# Reading a nanobody interface on a bacterial host attachment protein

The surface covered by the binder takes in one face of a helix, a nearby strand with the loop leading into it, and the end of the target chain. Charged side chains lie among hydrophobic ones, and the strand offers backbone groups for hydrogen bonding. The target is a host attachment protein from a Saprospiraceae bacterium, possibly just one domain of it, and the binder is a nanobody.

Target sequence: MEKKAGVWIDKKKAQLVTFSGENVNIKILESGIETFHPKGGTRSKDVFGPVITVKEKTYLEKEKRQHKKFFEEIFTAIKSMDYLVIMGPALMKKELAKFIDNVNGPKPELLDVQSADSMTENQIVAEIKKAFRHF

Starting nanobody: QVQLQESGGGLVQAGGSLRLSCAASGTTSGIYVMGWYRQAPGKEREFVAAIARGGRTAYADSVKGRFTISRDNAKNTVYLQMNSLKPEDTAVYYCAVKDYNYDDEDDDVYWGQGTQVTVSS

Backbone model:
């Protein structure tokens, strides 16, 4: 019996759908990713230039660590599956795909990465089933 | 940018066979899916077959058992072997590939120019 998983992902959450025969299991993982908004001082850039630059670089490094942690949680949940499809509205689907491609050892085969806007839980399940019928 | 070169179309009698080829060139690092679509006059473009990087295939019900899709990953080339052709298979056949640039939000679906397949009764 082939074990199939689909992941709908954006910056805020991943919705993991796994199939076991006719049974469907849905799990939602929150990303925990913070959005960087550079609201530095309103005065001369020279006074806060290096500090603002360091703060921006620090936030970018934190964001990278948060992305990695999020992807590791997703992978842990689906690593025993045989096949995977990924969907989502923006770059997170491609970032997860890159993460999966770089995993060493046993992992599901990533079949496709698709664009998908925000959807209800039932719509996500239907779209993932449709994606597997086209593979 | 990915460029697609299709070949193999033509005119064939019902019951005959044709083999389509489509070679992808340009960026090659992320071609996950290769496939074929077709469009008959006055109809919308429809899915025919697709093949994933690892060899898993999918077919439209109308062609299952008659068409076989395959790919050569070293050449980034996809093939469609079409057997037992019927007049209703008459269409322009389009090669399609998904090439993923991980640093780009665009869904990089590329289409060939199309190759005409005509099946006479």
């Amino acid at each position: 019996m082939e074990k199939k998983a689909g992941v709908w992902i954006d910056k805020k959450k991943a919705q993991l759908v796994t199939f076991s025969g006719e049974n469907v299991n849905i799990k939602i993982l929150e990303s925990g990713i913070e959005t960087f908004h550079p609201k530095g001082g309103t005065r001369s850039k020279d006074v806060f230039g290096p500090v603002i630059t360091v703060k921006e670089k620090t936030y970018l490094e934190k964001e990278k660590r948060q992305h990695k942690k999020f992807f590791e949680e997703i992978f842990t949940a689906i690593k025993s599956m045989d096949y995977l499809v990924i969907m989502g509205p923006a770059l997170m689907k491609k970032e997860l795909a890159k993460f999966i491609d770089n995993v060493n050892g046993p992992k599901p085969e990533l079949l496709d990465v698709q664009s998908a806007d925000s959807m209800t839980e039932n719509q996500i399940v239907a779209e993932i089933k449709k994606a597997f019928r086209h593979f | 940018q990915v460029q697609l070169q299709e070949s193999g179309g033509g005119l064939v009698q019902a019951g005959g066979s044709l083999r389509l080829s489509c070679a992808a060139s340009g960026t090659t690092s992320g071609i996950y899916v290769m496939g074929w679509y077709r469009q008959a006059p006055g109809k919308e473009r429809e899915f025919v077959a697709a093949i994933a990087r690892g060899g898993r295939t999918a077919y439209a019900d109308s062609v299952k058992g008659r068409f076989t899709i395959s790919r050569d990953n070293a050449k980034n080339t996809v093939y469609l072997q079409m057997n037992s052709l019927k007049p209703e298979d008459t269409a322009v056949y389009y090669c399609a590939v998904k090439d993923y640039n991980y640093d780009d939000e665009d869904d990089d679906v590329y289409w060939g120019q199309g190759t005409q397949v005509t099946v006479s009764s």

All structures and outcomes here are computed, not measured, and real binding may differ. Numbering runs sequentially along each chain and follows no antibody scheme. Every swap is in the binder, and each mutant is compared with the parent sequence, meaning the best design so far.

## Mutant 1

What does Tyr100→Ala do in CDR3, the binder's third recognition loop?

Prediction: The mutant ranks lower, and the parent sequence stays. The tyrosine lies against target Lys94 and Val113 and hydrogen bonds to target Asp112 and the Val113 backbone. With alanine, the nanobody cannot be placed reliably. No new contacts can be read, but a methyl group is probably too small to fill this space.

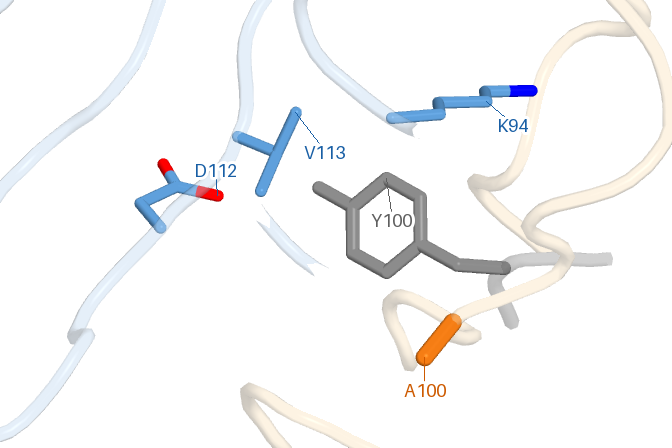
Tyr100→Ala beside target Lys94, Asp112 and Val113, with the old side chain gray, the new one orange and target residues blue. Only one of the repeated predictions is pictured each time, with dashes for its possible hydrogen bonds; only those that persist from model to model count as bonds in the text.

## Mutant 2

How does the CDR3 pair Tyr102→Ala/Glu105→Asp fare?

Prediction: It ranks far higher and becomes the parent sequence. Binder Tyr102 rests on target Ala97 and Lys98 and hydrogen bonds to target Asp101, whereas Ala102 makes a backbone hydrogen bond to target Lys94. Binder Glu105 leans on target Leu91, but Asp105 finds no lasting partner.

Elsewhere, binder Tyr32 in CDR1 gains packing on target Leu111 and Asp112 and a hydrogen bond to the Val113 backbone. Binder Tyr100 gives up its bond to that backbone, while binder Val33 and Ala52 leave target Asp112 and Phe135, respectively. Trimming CDR3 may let Tyr32 settle on the strand, though neither swap can be credited alone.

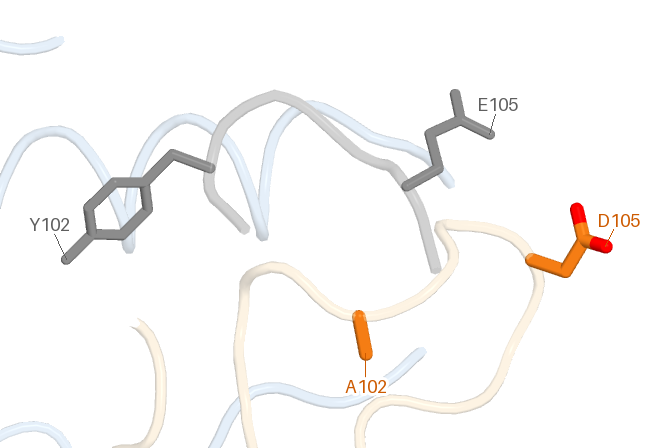
Tyr102→Ala/Glu105→Asp with the old binder laid onto the new pose and no target residue near enough to draw.

## Mutant 3

What follows from Ala50→Glu/Asp104→Glu, in CDR2 and CDR3?

Prediction: The pair is expected to impair binding and is dropped. Binder Ala50 sits against target Phe135, a contact glutamate does not keep. Either acid at binder position 104 only grazes target Lys94.

The nanobody shifts, and CDR2 gains contacts with target Leu111 and Asp112 as binder Tyr32 loses its hold on those residues and Val113. A longer, charged side chain may be a poor neighbor for the phenylalanine ring, but the swaps are not tested separately.

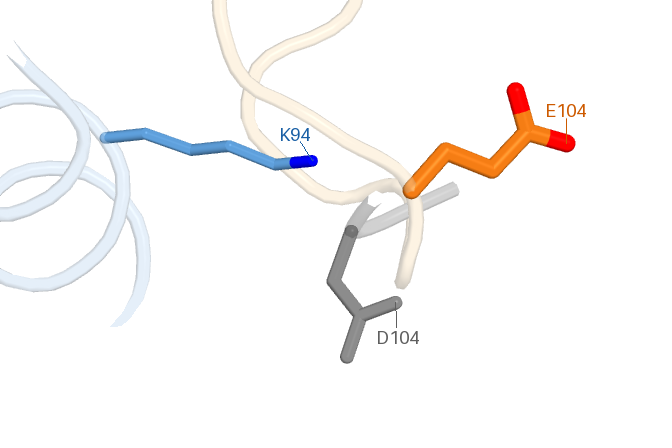
Asp104→Glu near target Lys94, with the old binder laid onto the new pose.

## Mutant 4

What is the effect of Lys98→Pro at the base of CDR3?

Prediction: This swap is predicted to be very damaging, so the parent sequence stands. Binder Lys98 forms a salt bridge with target Asp112, and the proline mutant has no dependable binding position. Beyond removing a charge, proline restricts the backbone and lacks an amide hydrogen, which could distort the whole loop.

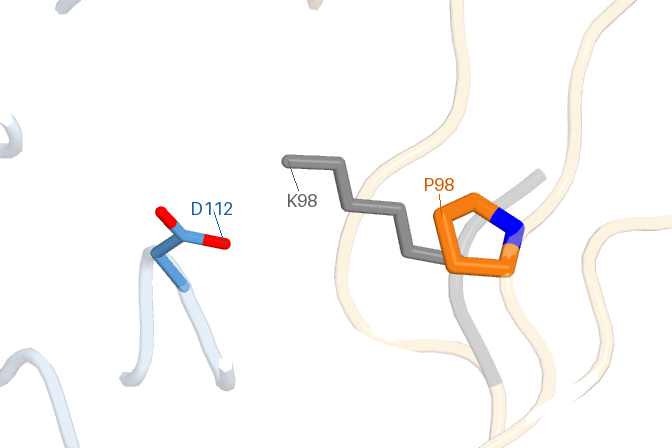
Lys98→Pro near target Asp112, with the mutant laid onto the earlier design's pose.

## Mutant 5

What happens with Asp108→Asn in CDR3?

Prediction: The swap is predicted to improve binding and is carried forward. The aspartate only brushes target Val113, while asparagine hydrogen bonds to its backbone. The two side chains are similar in size, but the amide can donate a hydrogen bond. Shedding a negative charge near target Asp112 may also help.

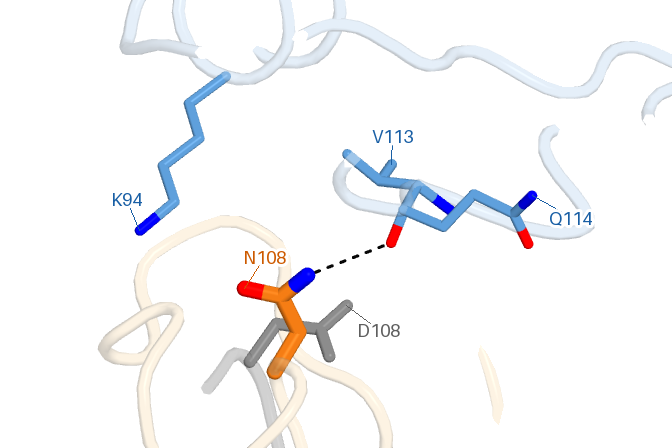
Asp108→Asn with target Lys94, Val113 and Gln114.

## Mutant 6

How does Gly54→Arg in CDR2 compare?

Prediction: It ranks higher and joins the parent sequence. Glycine offers only a backbone hydrogen bond to target Glu109. Arginine keeps that bond, lies along Glu109, forms a salt bridge with it and hydrogen bonds to the backbone of target Lys107. A long side chain with a hydrogen-donating tip seems well suited to this target loop.

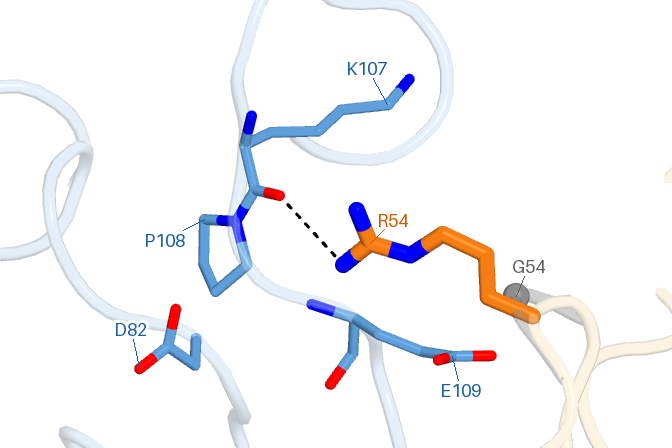
Gly54→Arg with target Asp82, Lys107, Pro108 and Glu109.

## Mutant 7

What comes of Tyr32→Trp/Tyr100→Leu, in CDR1 and CDR3?

Prediction: The mutant ranks much lower and is set aside. Tryptophan retains the packing of binder Tyr32 on target Leu110, Asp112 and Val113, but loses Leu111 and the hydrogen bond to the Val113 backbone. Binder Tyr100 by now lies on the target helix at Ala97, Lys98 and Asp101. Leucine covers the same residues without the hydrogen bond to Asp101.

Binder Val33 also leaves target Phe135, and binder Ala58 meets target His134. Both swaps remove a hydroxyl group, and this mutant cannot show which matters more.

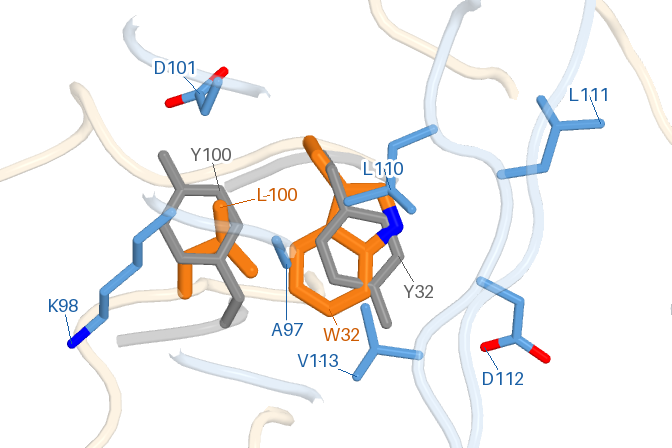
Tyr32→Trp/Tyr100→Leu with target Ala97, Lys98, Asp101 and Leu110 through Val113.

## Mutant 8

What does Tyr32→Arg do?

Prediction: A large drop in rank rules it out. Arginine still rests on target Leu110, hydrogen bonds to its backbone and forms a salt bridge with target Asp101. However, the tyrosine's contacts with target Leu111, Asp112 and Val113 disappear.

Binder Arg53 loses its own bridge to Asp101, and binder Arg56 trades some of its contacts for others. The new charge pair thus only replaces an existing one, and it apparently cannot make up for a ring fitted to the strand.

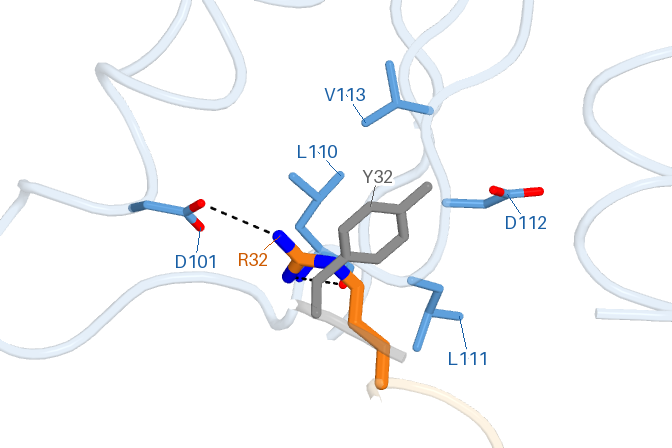
Tyr32→Arg with target Asp101 and Leu110 through Val113.

## Mutant 9

Does Asp106→Gly in CDR3 make a difference?

Prediction: The swap is predicted to be tolerated, with no clear gain, and is not kept. Neither residue touches the target consistently, which probably explains the unchanged rank.

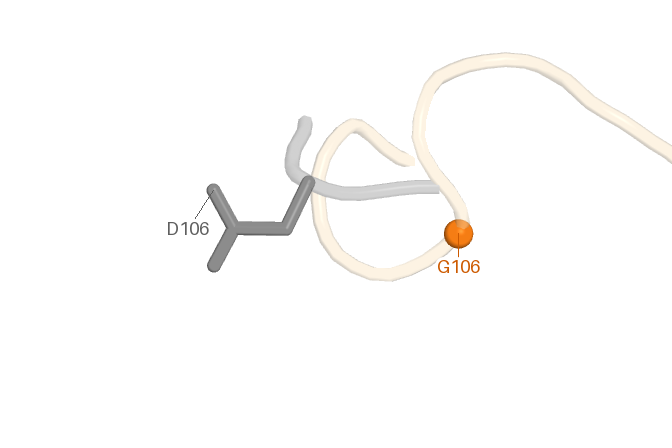
Asp106→Gly with the old binder laid onto the new pose and no target residue within drawing range.

## Mutant 10

How does Tyr100→Met fare?

Prediction: It ranks about level with the parent sequence, which is retained. Like tyrosine, methionine lies against target Ala97, Lys98 and Asp101, although it lacks the hydrogen bond to Asp101. Binder Val33 loses target Phe135, while binder Phe47 and Ala58 reach target His134 and binder Asp105 reaches target Ala90.

Covering the helix seems to matter more here than the hydroxyl does. That casts suspicion on Trp32 in mutant 7, though leucine need not behave like methionine.

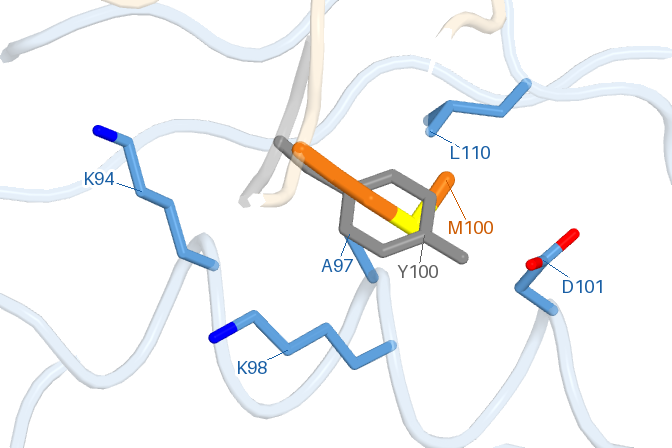
Tyr100→Met with target Lys94, Ala97, Lys98, Asp101 and Leu110.

## Mutant 11

And what of Tyr100→Ser?

Prediction: Serine is expected to impair binding and is not adopted. It gives up the tyrosine's helix contacts and touches target Val113 instead. Binder Tyr32 moves onto target Asp101, losing Leu111, Asp112 and its bond to the Val113 backbone. Together with alanine and methionine, this suggests that binder position 100 needs bulk, perhaps partly to hold Tyr32 in place.

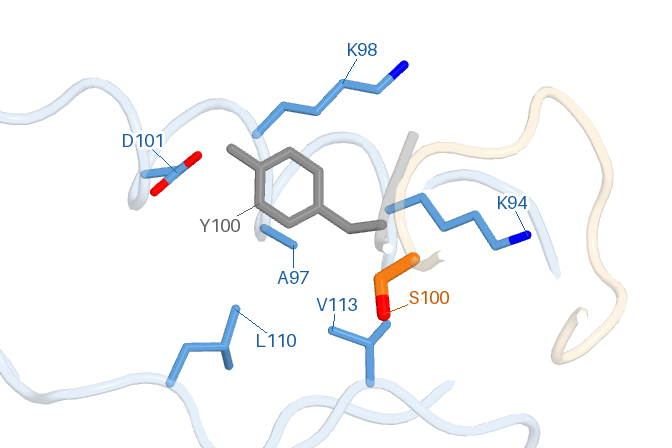
Tyr100→Ser with target Lys94, Ala97, Lys98, Asp101, Leu110 and Val113.

## Mutant 12

What results from Arg53→His/Asn101→Trp, in CDR2 and CDR3?

Prediction: The pair is predicted to be strongly damaging, and the parent sequence remains. Histidine preserves the backbone hydrogen bond from binder position 53 to target Glu109 but loses the arginine's salt bridge with target Asp101. Binder Asn101 scarcely meets target Lys98, whereas tryptophan packs against it.

Histidine is shorter than arginine and mostly uncharged, so the lost bridge is a plausible cause. The bulky tryptophan could also be responsible.

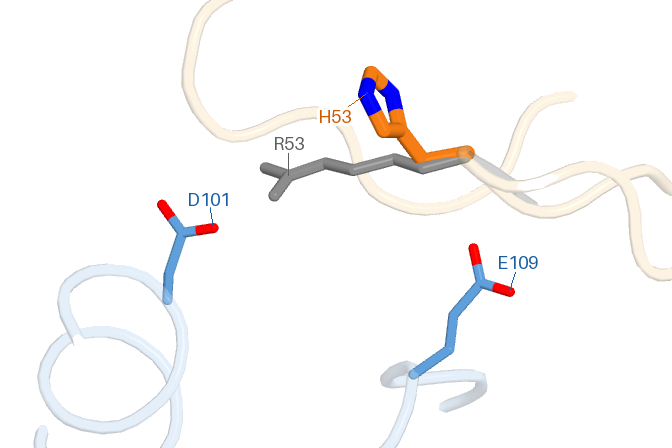
Arg53→His with target Asp101 and Glu109.

## Mutant 13

How does Arg56→Ala/Asp105→Gln, in CDR2 and CDR3, turn out?

Prediction: The rank hardly moves, and neither swap is kept. Binder Arg56 forms a salt bridge with target Glu2, lies against target Tyr83, Leu111 and Phe135, and hydrogen bonds to the Phe135 backbone. Alanine keeps only Tyr83. Binder Asp105 now pairs with target Lys94, while glutamine has no regular partner.

The contacts do not explain why these losses cost so little. Removing the arginine may relieve repulsion from nearby target Lys4.

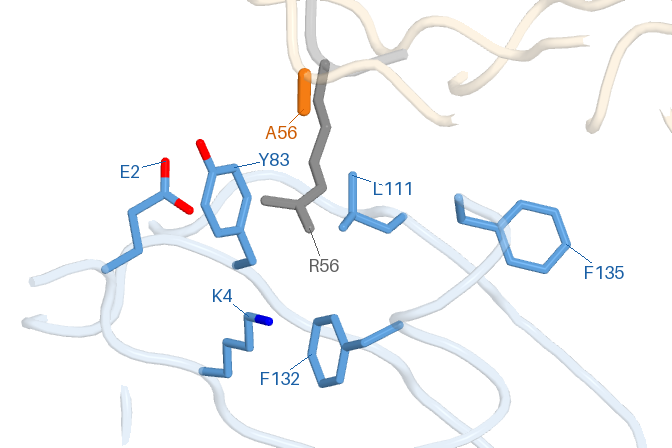
Arg56→Ala with target Glu2, Lys4, Tyr83, Leu111, Phe132 and Phe135.

## Mutant 14

What does Thr57→Leu/Lys98→Arg change in CDR2 and CDR3?

Prediction: Both together are predicted to be tolerated, but they do not displace the parent sequence. Threonine and leucine alike only skim target Phe135. Arginine at binder position 98 barely reaches target Asp112, so the lysine's salt bridge is lost. Binder Arg54 also loses its bridge to target Glu109, while binder Phe47 and Ala58 gain target His134.

Neither bridge appears essential in this setting, which supports a backbone explanation for mutant 4.

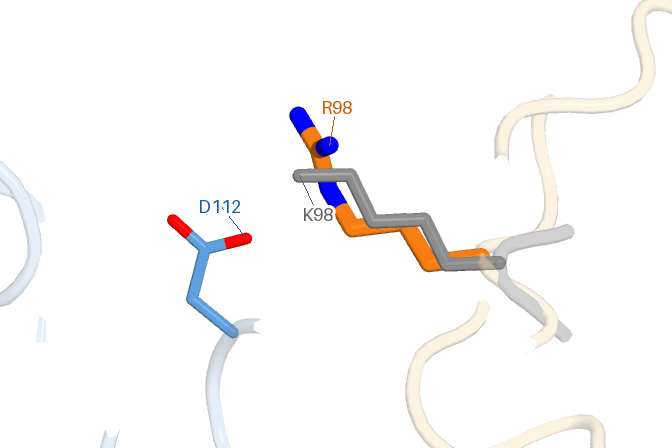
Lys98→Arg beside target Asp112.

## Mutant 15

What is the effect of Val33→Pro in CDR1?

Prediction: It ranks far lower and is discarded. Proline touches target Phe135 just as valine does, but neighboring binder Tyr32 turns to target Asp101 and leaves Leu111, Asp112 and the Val113 backbone. Binder Lys98 hydrogen bonds to that backbone instead. Proline probably reshapes CDR1 enough to unseat the tyrosine.

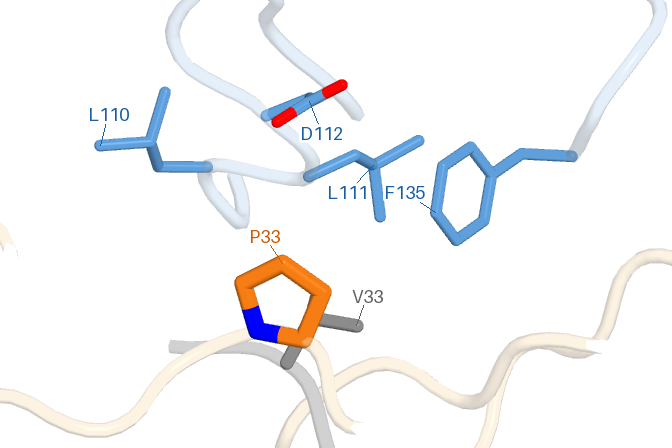
Val33→Pro with target Leu110, Leu111, Asp112 and Phe135.

## The best design

Mutant 6 is the best overall, carrying Gly54→Arg/Tyr102→Ala/Glu105→Asp/Asp108→Asn. It ranks far above the starting nanobody, and its interface is modelled with confidence. In this final model, binder Asn108 hydrogen bonds to target Lys94 instead of the Val113 backbone, so its exact partner is uncertain.

Final nanobody: QVQLQESGGGLVQAGGSLRLSCAASGTTSGIYVMGWYRQAPGKEREFVAAIARRGRTAYADSVKGRFTISRDNAKNTVYLQMNSLKPEDTAVYYCAVKDYNADDDDDNVYWGQGTQVTVSS

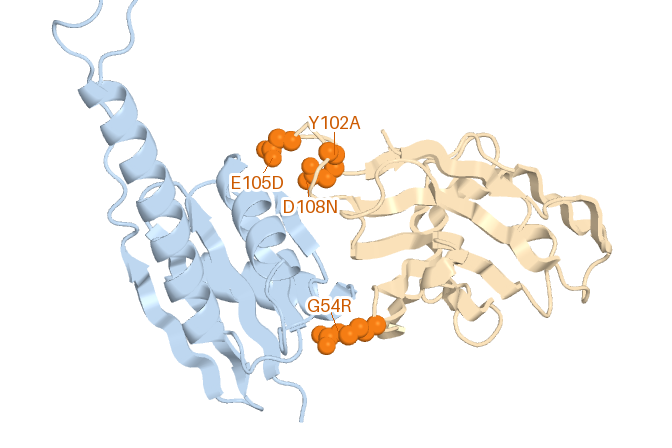
The whole final complex, with the target pale blue, the binder pale orange and side chains that differ from the start as orange spheres.

## What this target wants from a binder

The predictions favor tyrosine at binder position 32, lying across target Leu110 through Val113 and hydrogen bonding to the Val113 backbone. Every mutant seen to lose that bond ranks lower. Binder position 100 calls for a large side chain, such as tyrosine or methionine, on the target helix around Ala97.

In CDR2, the predictions favor arginine at 54 along target Glu109 and, less certainly, arginine at 53 facing target Asp101. In CDR3, they prefer asparagine to aspartate at 108 and support Ala102 with Asp105 as a pair, both near target Lys94. Binder positions 56, 57 and 106 appear more forgiving.

They argue against proline at binder positions 33 and 98, small side chains at 100 and arginine at 32. Glutamate at 50, tryptophan at 32 or 101 and histidine at 53 also deserve caution, although each is seen only alongside another swap.